Designing a nanobody against thioredoxin

A tryptophan sits in a surface loop of thioredoxin, just before the first cysteine of its redox-active motif. Its broad indole ring is the landmark of the site that our binder, a nanobody, approaches. The structures and binding effects described here may be believable, but all are computed and none is measured.

Target sequence: MVKQIENKENFDSELKEAGEKLVVVNSSATWCKPCKMIKPFFHSFCEEYSGMIFIEVDVDDCQDVATTQDEMKYMPTFQFYKNGQKMSEVSGTNKEKLKSMNSSNCGSC

Starting nanobody: QVQLQESGGGLVQAGGSLRLSCAASGSIESENYLTWYRQAPGKQREWVATMDSDGDLYYASSVEGRFTLSRDNAKNTVYLQMNSLKPEDTAVYYCNLRDYSGAYWGQGTQVTVSS

This is the structural model for those sequences.
């Protein structure tokens, strides 16, 4: 199930609890048309990648978390974390690229 | 690089109106989002309104119907018309621009709504 992040404490806790599991963070906003379009595709990952953690952050609600967007990227932005460390990221709505990054960043999942 | 300058803040009585301006200069990409945020003392910054590159307008529910975004393309300026102001609207208002090159913030303009 995709987890909704409400604040930085919640975000940090989720990263810690994930341990060695790959965490995929979808950063979006309510005013972002591309974000709305790709959201069902992102949500489908919970069924396909059961060994991974999927979370969502609204950049307007959780600005301290969203400061990992220190350079503007076209939203949505997907960030990949393992062991509390950011491994990579991709912005935009290329579904095949996003799916390939799930596999490549996860390795053994 | 993009520079943003807000203006138009001030002190106004409840029920009154103000128009904020966000003037943008520098290398501005055509595909961008311009957003107003506000922050009252001791509170988290709150999203107020956004204009996307298609010209579509989005408002927080707390301001919808009272605040209106508009743009003057010749001046690269976005306006926030604030009507029916309430004491709860008291805050520093910031404009923000996001494009592929980065996120840019103005310094903010104080809006104070007295009873």
């Amino acid at each position: 199930m995709v987890k909704q992040i409400e604040n930085k404490e919640n975000f940090d806790s989720e990263l810690k609890e994930a341990g060695e599991k790959l965490v995929v963070v979808n950063s979006s906003a309510t005013w972002c048309k591309p974000c709305k379009m790709i959201k069902p595709f992102f949500h489908s990952f919970c069924e396909e990648y059961s060994g991974m953690i999927f979370i969502e952050v609204d950049v307007d609600d959780c600005q301290d978390v969203a400061t990992t967007q220190d350079e503007m990227k076209y939203m949505p932005t997907f960030q990949f974390y393992k062991n509390g460390q950011k491994m990579s990221e991709v912005s935009g709505t290329n579904k095949e690229k996003l799916k390939s990054m799930n596999s490549s960043n996860c390795g053994s999942c | 690089q993009v520079q943003l300058q807000e203006s138009g803040g001030g002190l106004v009585q409840a029920g009154g109106s103000l128009r904020l301006s966000c003037a943008a200069s520098g290398s501005i990409e055509s595909e961008n989002y311009l957003t107003w945020y506000r922050q009252a003392p001791g509170k988290q910054r709150e999203w107020v309104a956004t204009m996307d590159s298609d010209g579509d307008l989005y408002y927080a529910s707390s301001v919808e119907g009272r605040f209106t975004l508009s743009r003057d393309n010749a001046k690269n300026t976005v306006y926030l018309q604030m009507n029916s102001l309430k004491p709860e609207d008291t805050a520093v208002y910031y404009c923000n621009l996001r494009d592929y090159s980065g996120a840019y913030w103005g310094q903010g303009t104080q809006v104070t709504v007295s009873s």

Numbering runs sequentially along each chain and follows no antibody scheme. The tryptophan is target W31, and at the start binder Y33, W47, T50, Y58 and R98 gather around it. Binder D52, D54 and D56 form salt bridges with target K33, binder Y100 rests against target Y74, and the framework reaches target D60 and Q63. Each design is made from the best so far, the incumbent, and compared with it. All mutations are in the binder.

1. Q: What happens with D52→R in CDR2, together with Y100→N and G102→A in CDR3?

A: Predicted affinity falls sharply, and the starting design stays. In the incumbent, D52 pairs with target K33, Y100 lies against target Y74, and G102 grazes target M72. The mutant cannot be placed reliably on the target. A positive charge facing lysine and the loss of an aromatic ring are both plausible costs, but we cannot separate them.

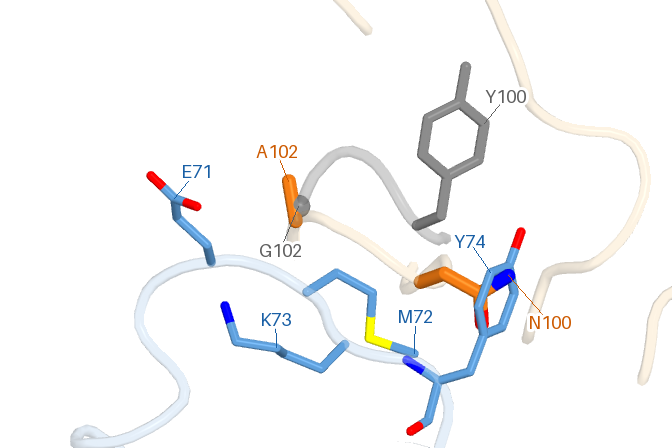
Y100→N and G102→A are overlaid on the earlier pose near target E71, M72, K73 and Y74, with old side chains gray, new ones orange and target residues blue. Throughout, dashed lines are the polar contacts of just the one model drawn; the discussion ignores those that don't recur across predictions.

2. Q: What does reversing a charge in CDR1, E31→K, do?

A: Predicted affinity rises, and this design becomes the incumbent. The glutamate has no lasting contact, whereas the lysine lies against target Y74, perhaps because its long, positively tipped chain suits an aromatic face. Binder Y33 also gains contact with target Y74 and a hydrogen bond to the backbone of target M75, while binder R98 gains one to the backbone of target M72.

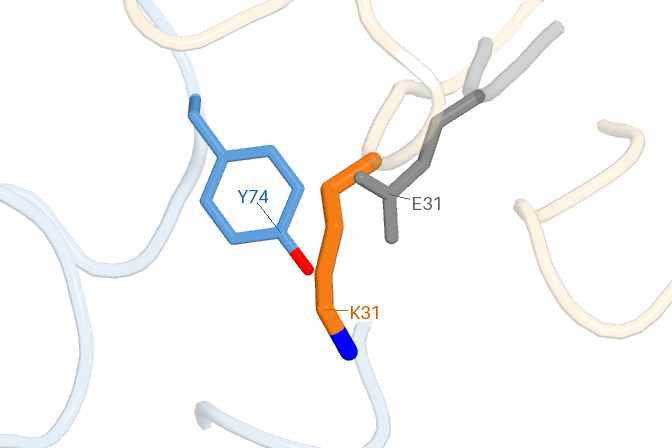
E31→K is shown beside target Y74.

3. Q: How about Y33→L in CDR1, with R98→Y and G102→N in CDR3?

A: The combination is predicted to impair binding severely and is dropped. Y33 spans target W31, C32 and Y74 and bonds to the M75 backbone. R98 bonds to the target M72 backbone and leans on target K73, which G102 only brushes. Leucine lacks tyrosine's ring and hydroxyl, and tyrosine lacks arginine's flexible reach, but without a dependable model of the complex these remain guesses.

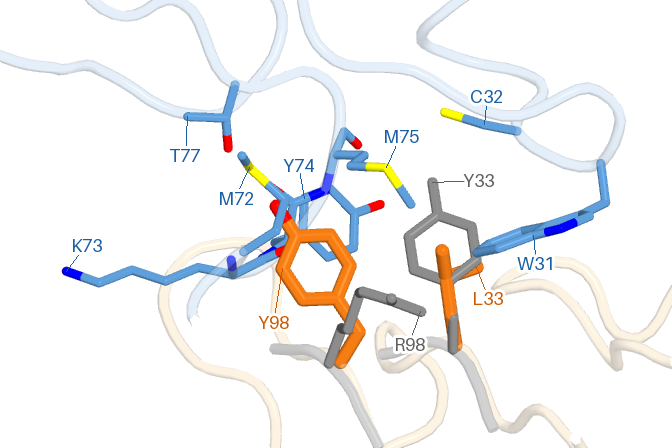
R98→Y and Y33→L are overlaid on the earlier pose near target W31, C32 and M72 to M75.

4. Q: Suppose we make E29→D and N32→H in CDR1, and D99→Q in CDR3?

A: Predicted affinity increases, and all three mutations are carried forward. Position 29 has no stable contact before or after, and position 32 loses a faint touch on target Y74. Position 99 trades a backbone hydrogen bond with target Y74 for glancing contact with target K73 and Y74. The contacts do not explain this gain.

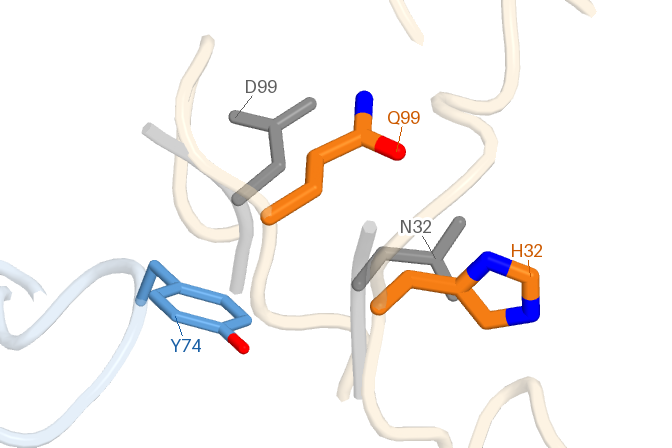
D99→Q and N32→H are shown with target Y74.

5. Q: What follows from D52→G in CDR2 and S101→N in CDR3?

A: A large fall in predicted affinity leaves the incumbent in place. D52 forms a salt bridge with target K33, while S101 hardly reaches target K73. Glycine removes that negative charge and may loosen the loop, although the mutant's placement is uncertain and neither mutation is tested alone.

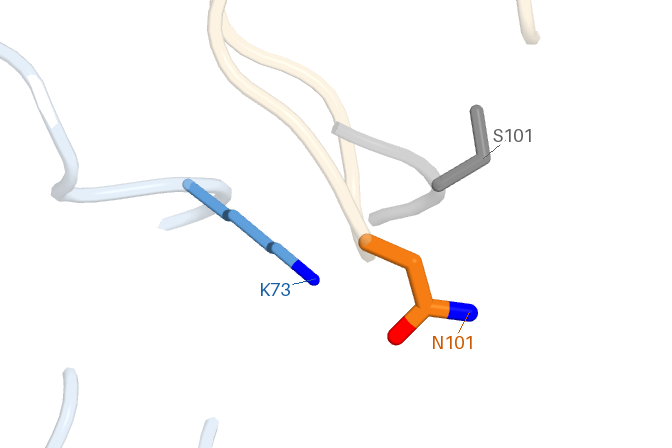
S101→N is overlaid on the earlier pose beside target K73.

6. Q: What do you expect from Y33→M in CDR1 with T50→V in CDR2?

A: Predicted affinity decreases greatly, so neither is kept. Both original residues touch target W31, and Y33 also meets target C32 and Y74. No trustworthy arrangement emerges for the mutant. Flexible methionine may be a poor substitute for a flat ring, and valine gives up threonine's hydroxyl.

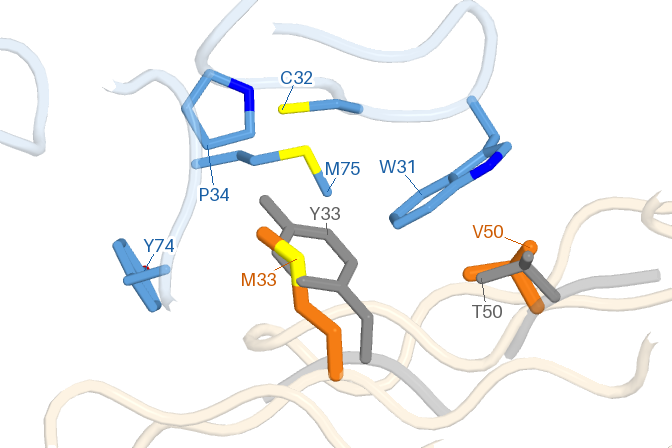
Y33→M and T50→V are shown with target W31, C32, P34, Y74 and M75.

7. Q: And D56→H alone, in CDR2?

A: Predicted affinity falls steeply, and D56 stays. The aspartate pairs with target K33, but histidine finds no steady partner. The salt bridges from binder D52 and D54 to that lysine vanish too, as does the contact of binder Y33 with target C32. This suggests that D56 helps hold the whole acidic loop against the lysine.

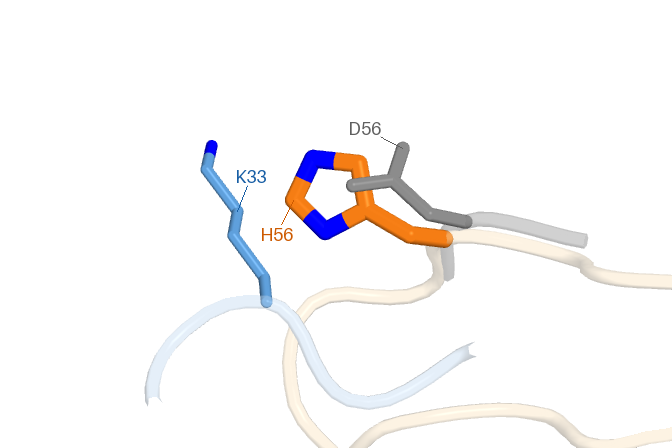
D56→H is shown beside target K33.

8. Q: How does Y33→H, in CDR1, fare?

A: It is predicted to impair binding greatly and is set aside. Histidine keeps the contact with target W31 but loses those with target C32 and Y74, and binder K31 also leaves Y74. The smaller, more polar ring seems unable to bridge these target loops.

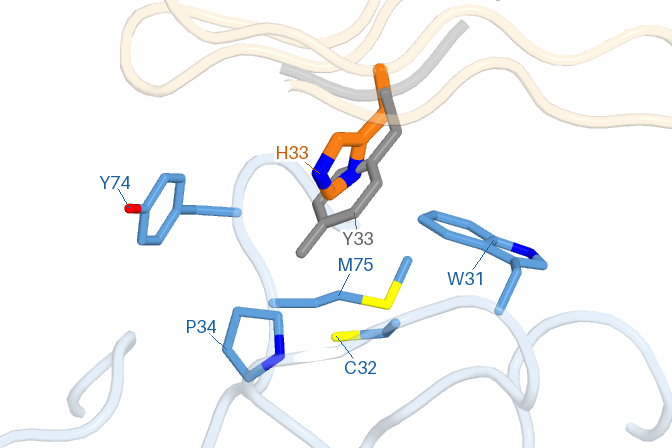
Y33→H is shown among target W31, C32, P34, Y74 and M75.

9. Q: What about Y33→D at the same position?

A: Predicted affinity decreases, though less than with histidine, and the incumbent holds. Aspartate touches target W31 and Y74 but not C32, and binder K31 again loses target Y74. Meanwhile, binder S53 gains a hydrogen bond to target Y74 and binder D54 settles against target K33. These gains may partly offset the missing ring.

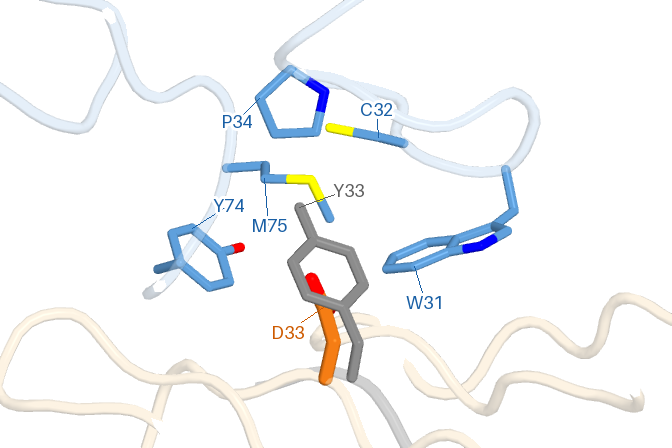
Y33→D is shown among target W31, C32, P34, Y74 and M75.

10. Q: What is the effect of Y58→N in CDR2?

A: Predicted affinity is essentially unchanged, and the incumbent keeps Y58. Asparagine sits against target W31 as tyrosine does. Apparently this position can serve the tryptophan without an aromatic ring of its own.

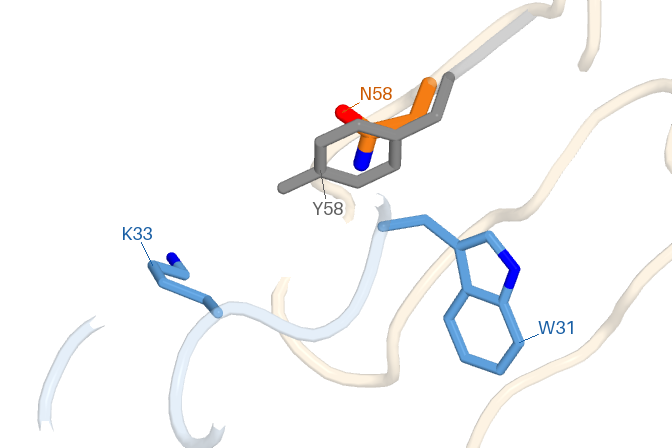
Y58→N is shown with target W31 and K33.

11. Q: Where do Y100→S and A103→S, both in CDR3, take us?

A: Predicted affinity falls, and the pair is discarded. Y100 lies against target Y74 and S91, and A103 against target E71. The serines only skim the target, S100 at K73 and S103 along E71 to K73. Small polar side chains probably give up useful packing here, even though binder R98 gains contact with target W31.

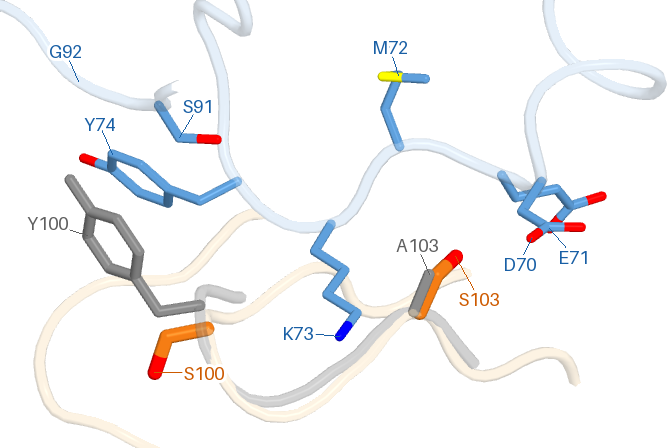
A103→S and Y100→S are shown near target D70 to Y74, S91 and G92.

12. Q: What if K31→W in CDR1 joins R98→L and Q99→E in CDR3?

A: Predicted affinity decreases sharply, and none is retained. The new tryptophan loses the lysine's contact with target Y74, and E99 loses the glutamine's light touch on target K73 and Y74. L98 still meets target M72 and K73, but its side chain cannot donate arginine's hydrogen bond. Target D70 also loses its salt bridge with binder R45 and its backbone bond with binder W105. New packing, of binder H32 on target Y74 and binder D56 on target K33, apparently fails to compensate.

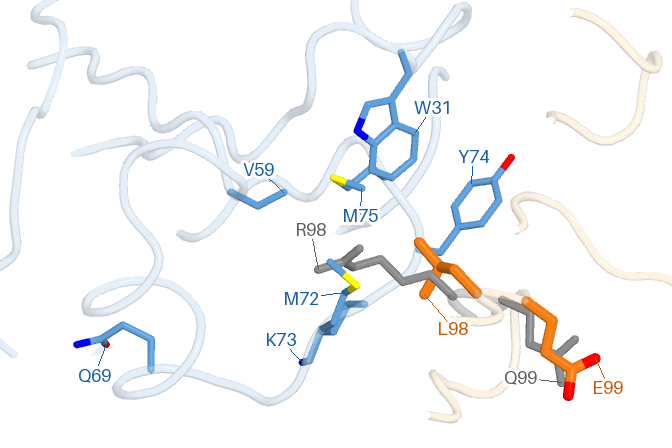
R98→L and Q99→E are shown near target W31, V59, Q69 and M72 to M75.

13. Q: How do Y33→V in CDR1 and G102→S in CDR3 turn out?

A: They are predicted to impair binding heavily, so the incumbent remains. Y33 reaches target W31, C32 and Y74, whereas G102 scarcely meets target K73. Short, branched valine probably cannot cover the same surface, but the mutant has no reliable bound model, and the serine may contribute.

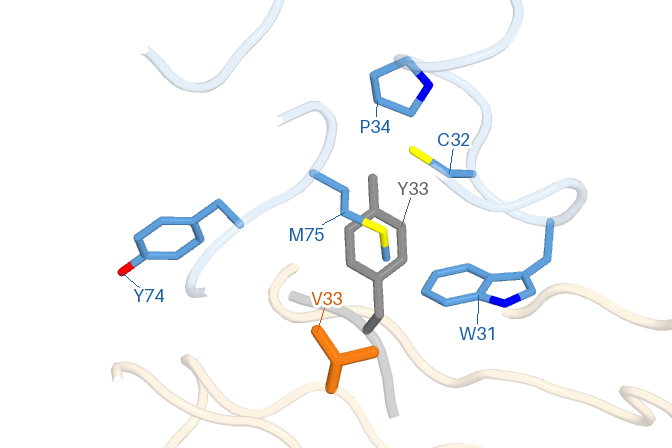
Y33→V is shown among target W31, C32, P34, Y74 and M75.

14. Q: What comes of Y33→F in CDR1 with T50→N in CDR2?

A: The pair is predicted to improve binding and gives us a new incumbent. F33 keeps target W31, C32 and Y74 and adds P34 and M75. N50 touches target W31 as threonine does, and binder T35 now joins it. Shedding the hydroxyl may let the ring settle further into this largely nonpolar patch, although we cannot credit either mutation alone.

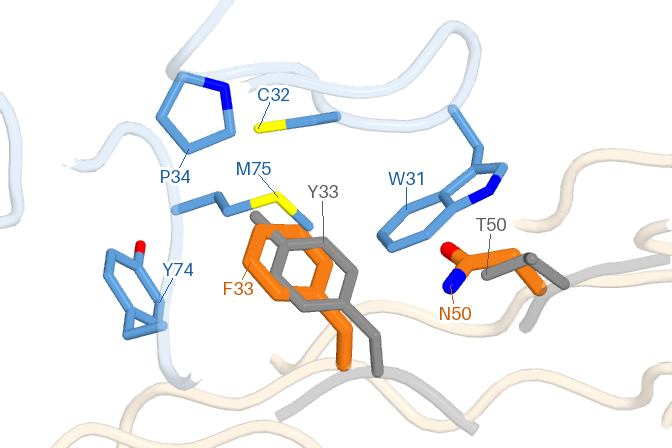
Y33→F and T50→N are shown with target W31, C32, P34, Y74 and M75.

15. Q: What happens with D52→W and D56→N in CDR2, plus Q99→M in CDR3?

A: Predicted affinity falls a long way, and the incumbent stands. In it, D52 only brushes target K33, D56 forms a salt bridge with that lysine, and Q99 shares a backbone hydrogen bond with target Y74. The mutant's position is unresolved. Lost negative charge and added bulk are reasonable suspects, while methionine could in principle keep the backbone bond.

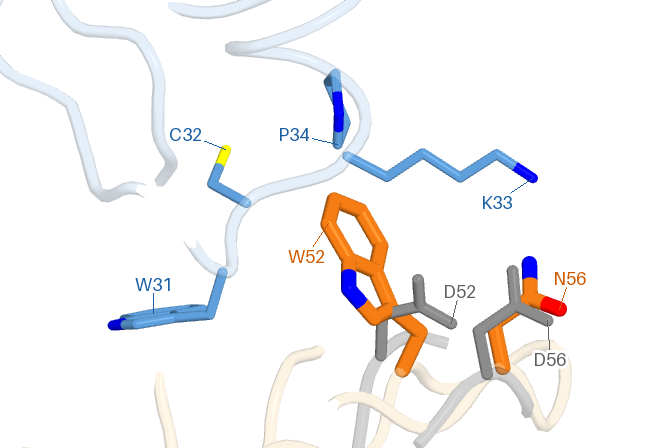
D52→W and D56→N are shown near target W31, C32, K33 and P34.

16. Q: How about D56→N and Y58→R in CDR2, with G102→K in CDR3?

A: Predicted affinity decreases steeply, and these mutations are left behind. D56 pairs with target K33, Y58 rests on target W31, and G102 grazes target K73. Each change makes the binder more positive near a surface bearing lysines, so repulsion is plausible, but there is no credible complex in which to check it.

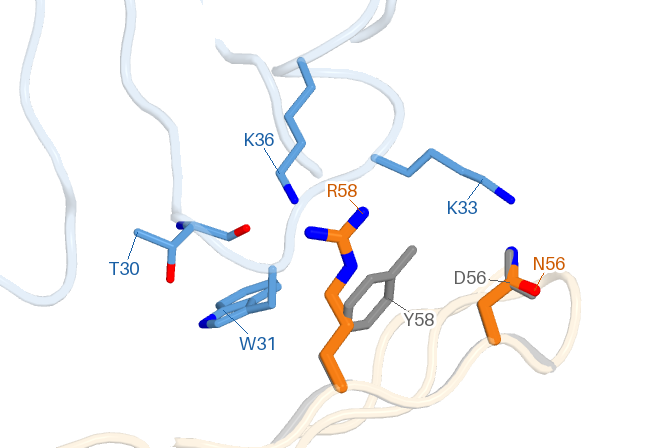
Y58→R and D56→N are overlaid on the earlier pose near target T30, W31, K33 and K36.

The best design overall is design 14, with predicted affinity far above that of the start. It carries E29→D, E31→K, N32→H, Y33→F, T50→N and D99→Q.

Final nanobody: QVQLQESGGGLVQAGGSLRLSCAASGSIDSKHFLTWYRQAPGKQREWVANMDSDGDLYYASSVEGRFTLSRDNAKNTVYLQMNSLKPEDTAVYYCNLRQYSGAYWGQGTQVTVSS

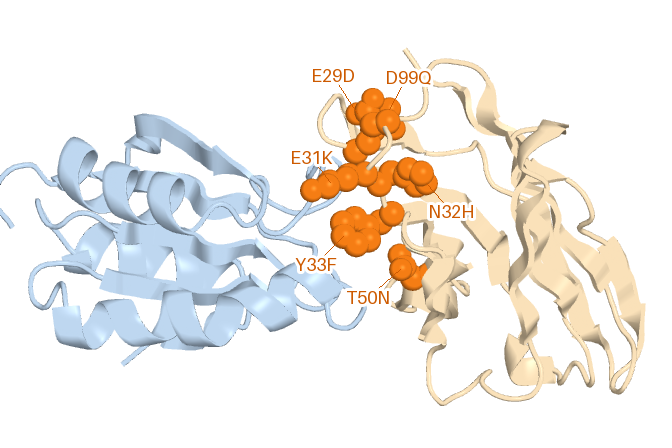
The final complex is shown with the target pale blue, the binder pale orange and side chains that differ from the start as orange spheres.

So what does this target want? The predictions favor a binder that surrounds target W31 and bridges across to target Y74. Binder position 33 makes that bridge and does best with a six-membered aromatic ring, particularly phenylalanine alongside N50. Binder T35, W47 and Y58 complete the tryptophan's surroundings, with asparagine tolerated at 58. Lysine at binder position 31 is favored over glutamate beside target Y74.

The predictions also favor an acidic CDR2 facing target K33, especially aspartate at 56. In CDR3 they support keeping R98 for its hydrogen bond to the target backbone, and Y100 and A103 for packing, although that evidence comes from combined mutations. Framework Y37, Q44, R45, W47 and W105 meet target D60, Q63 and D70, but are never varied.

For predicted affinity, avoid small or nonaromatic side chains, and histidine, at binder position 33. Be wary, too, of removing negative charge from CDR2 or adding positive charge there.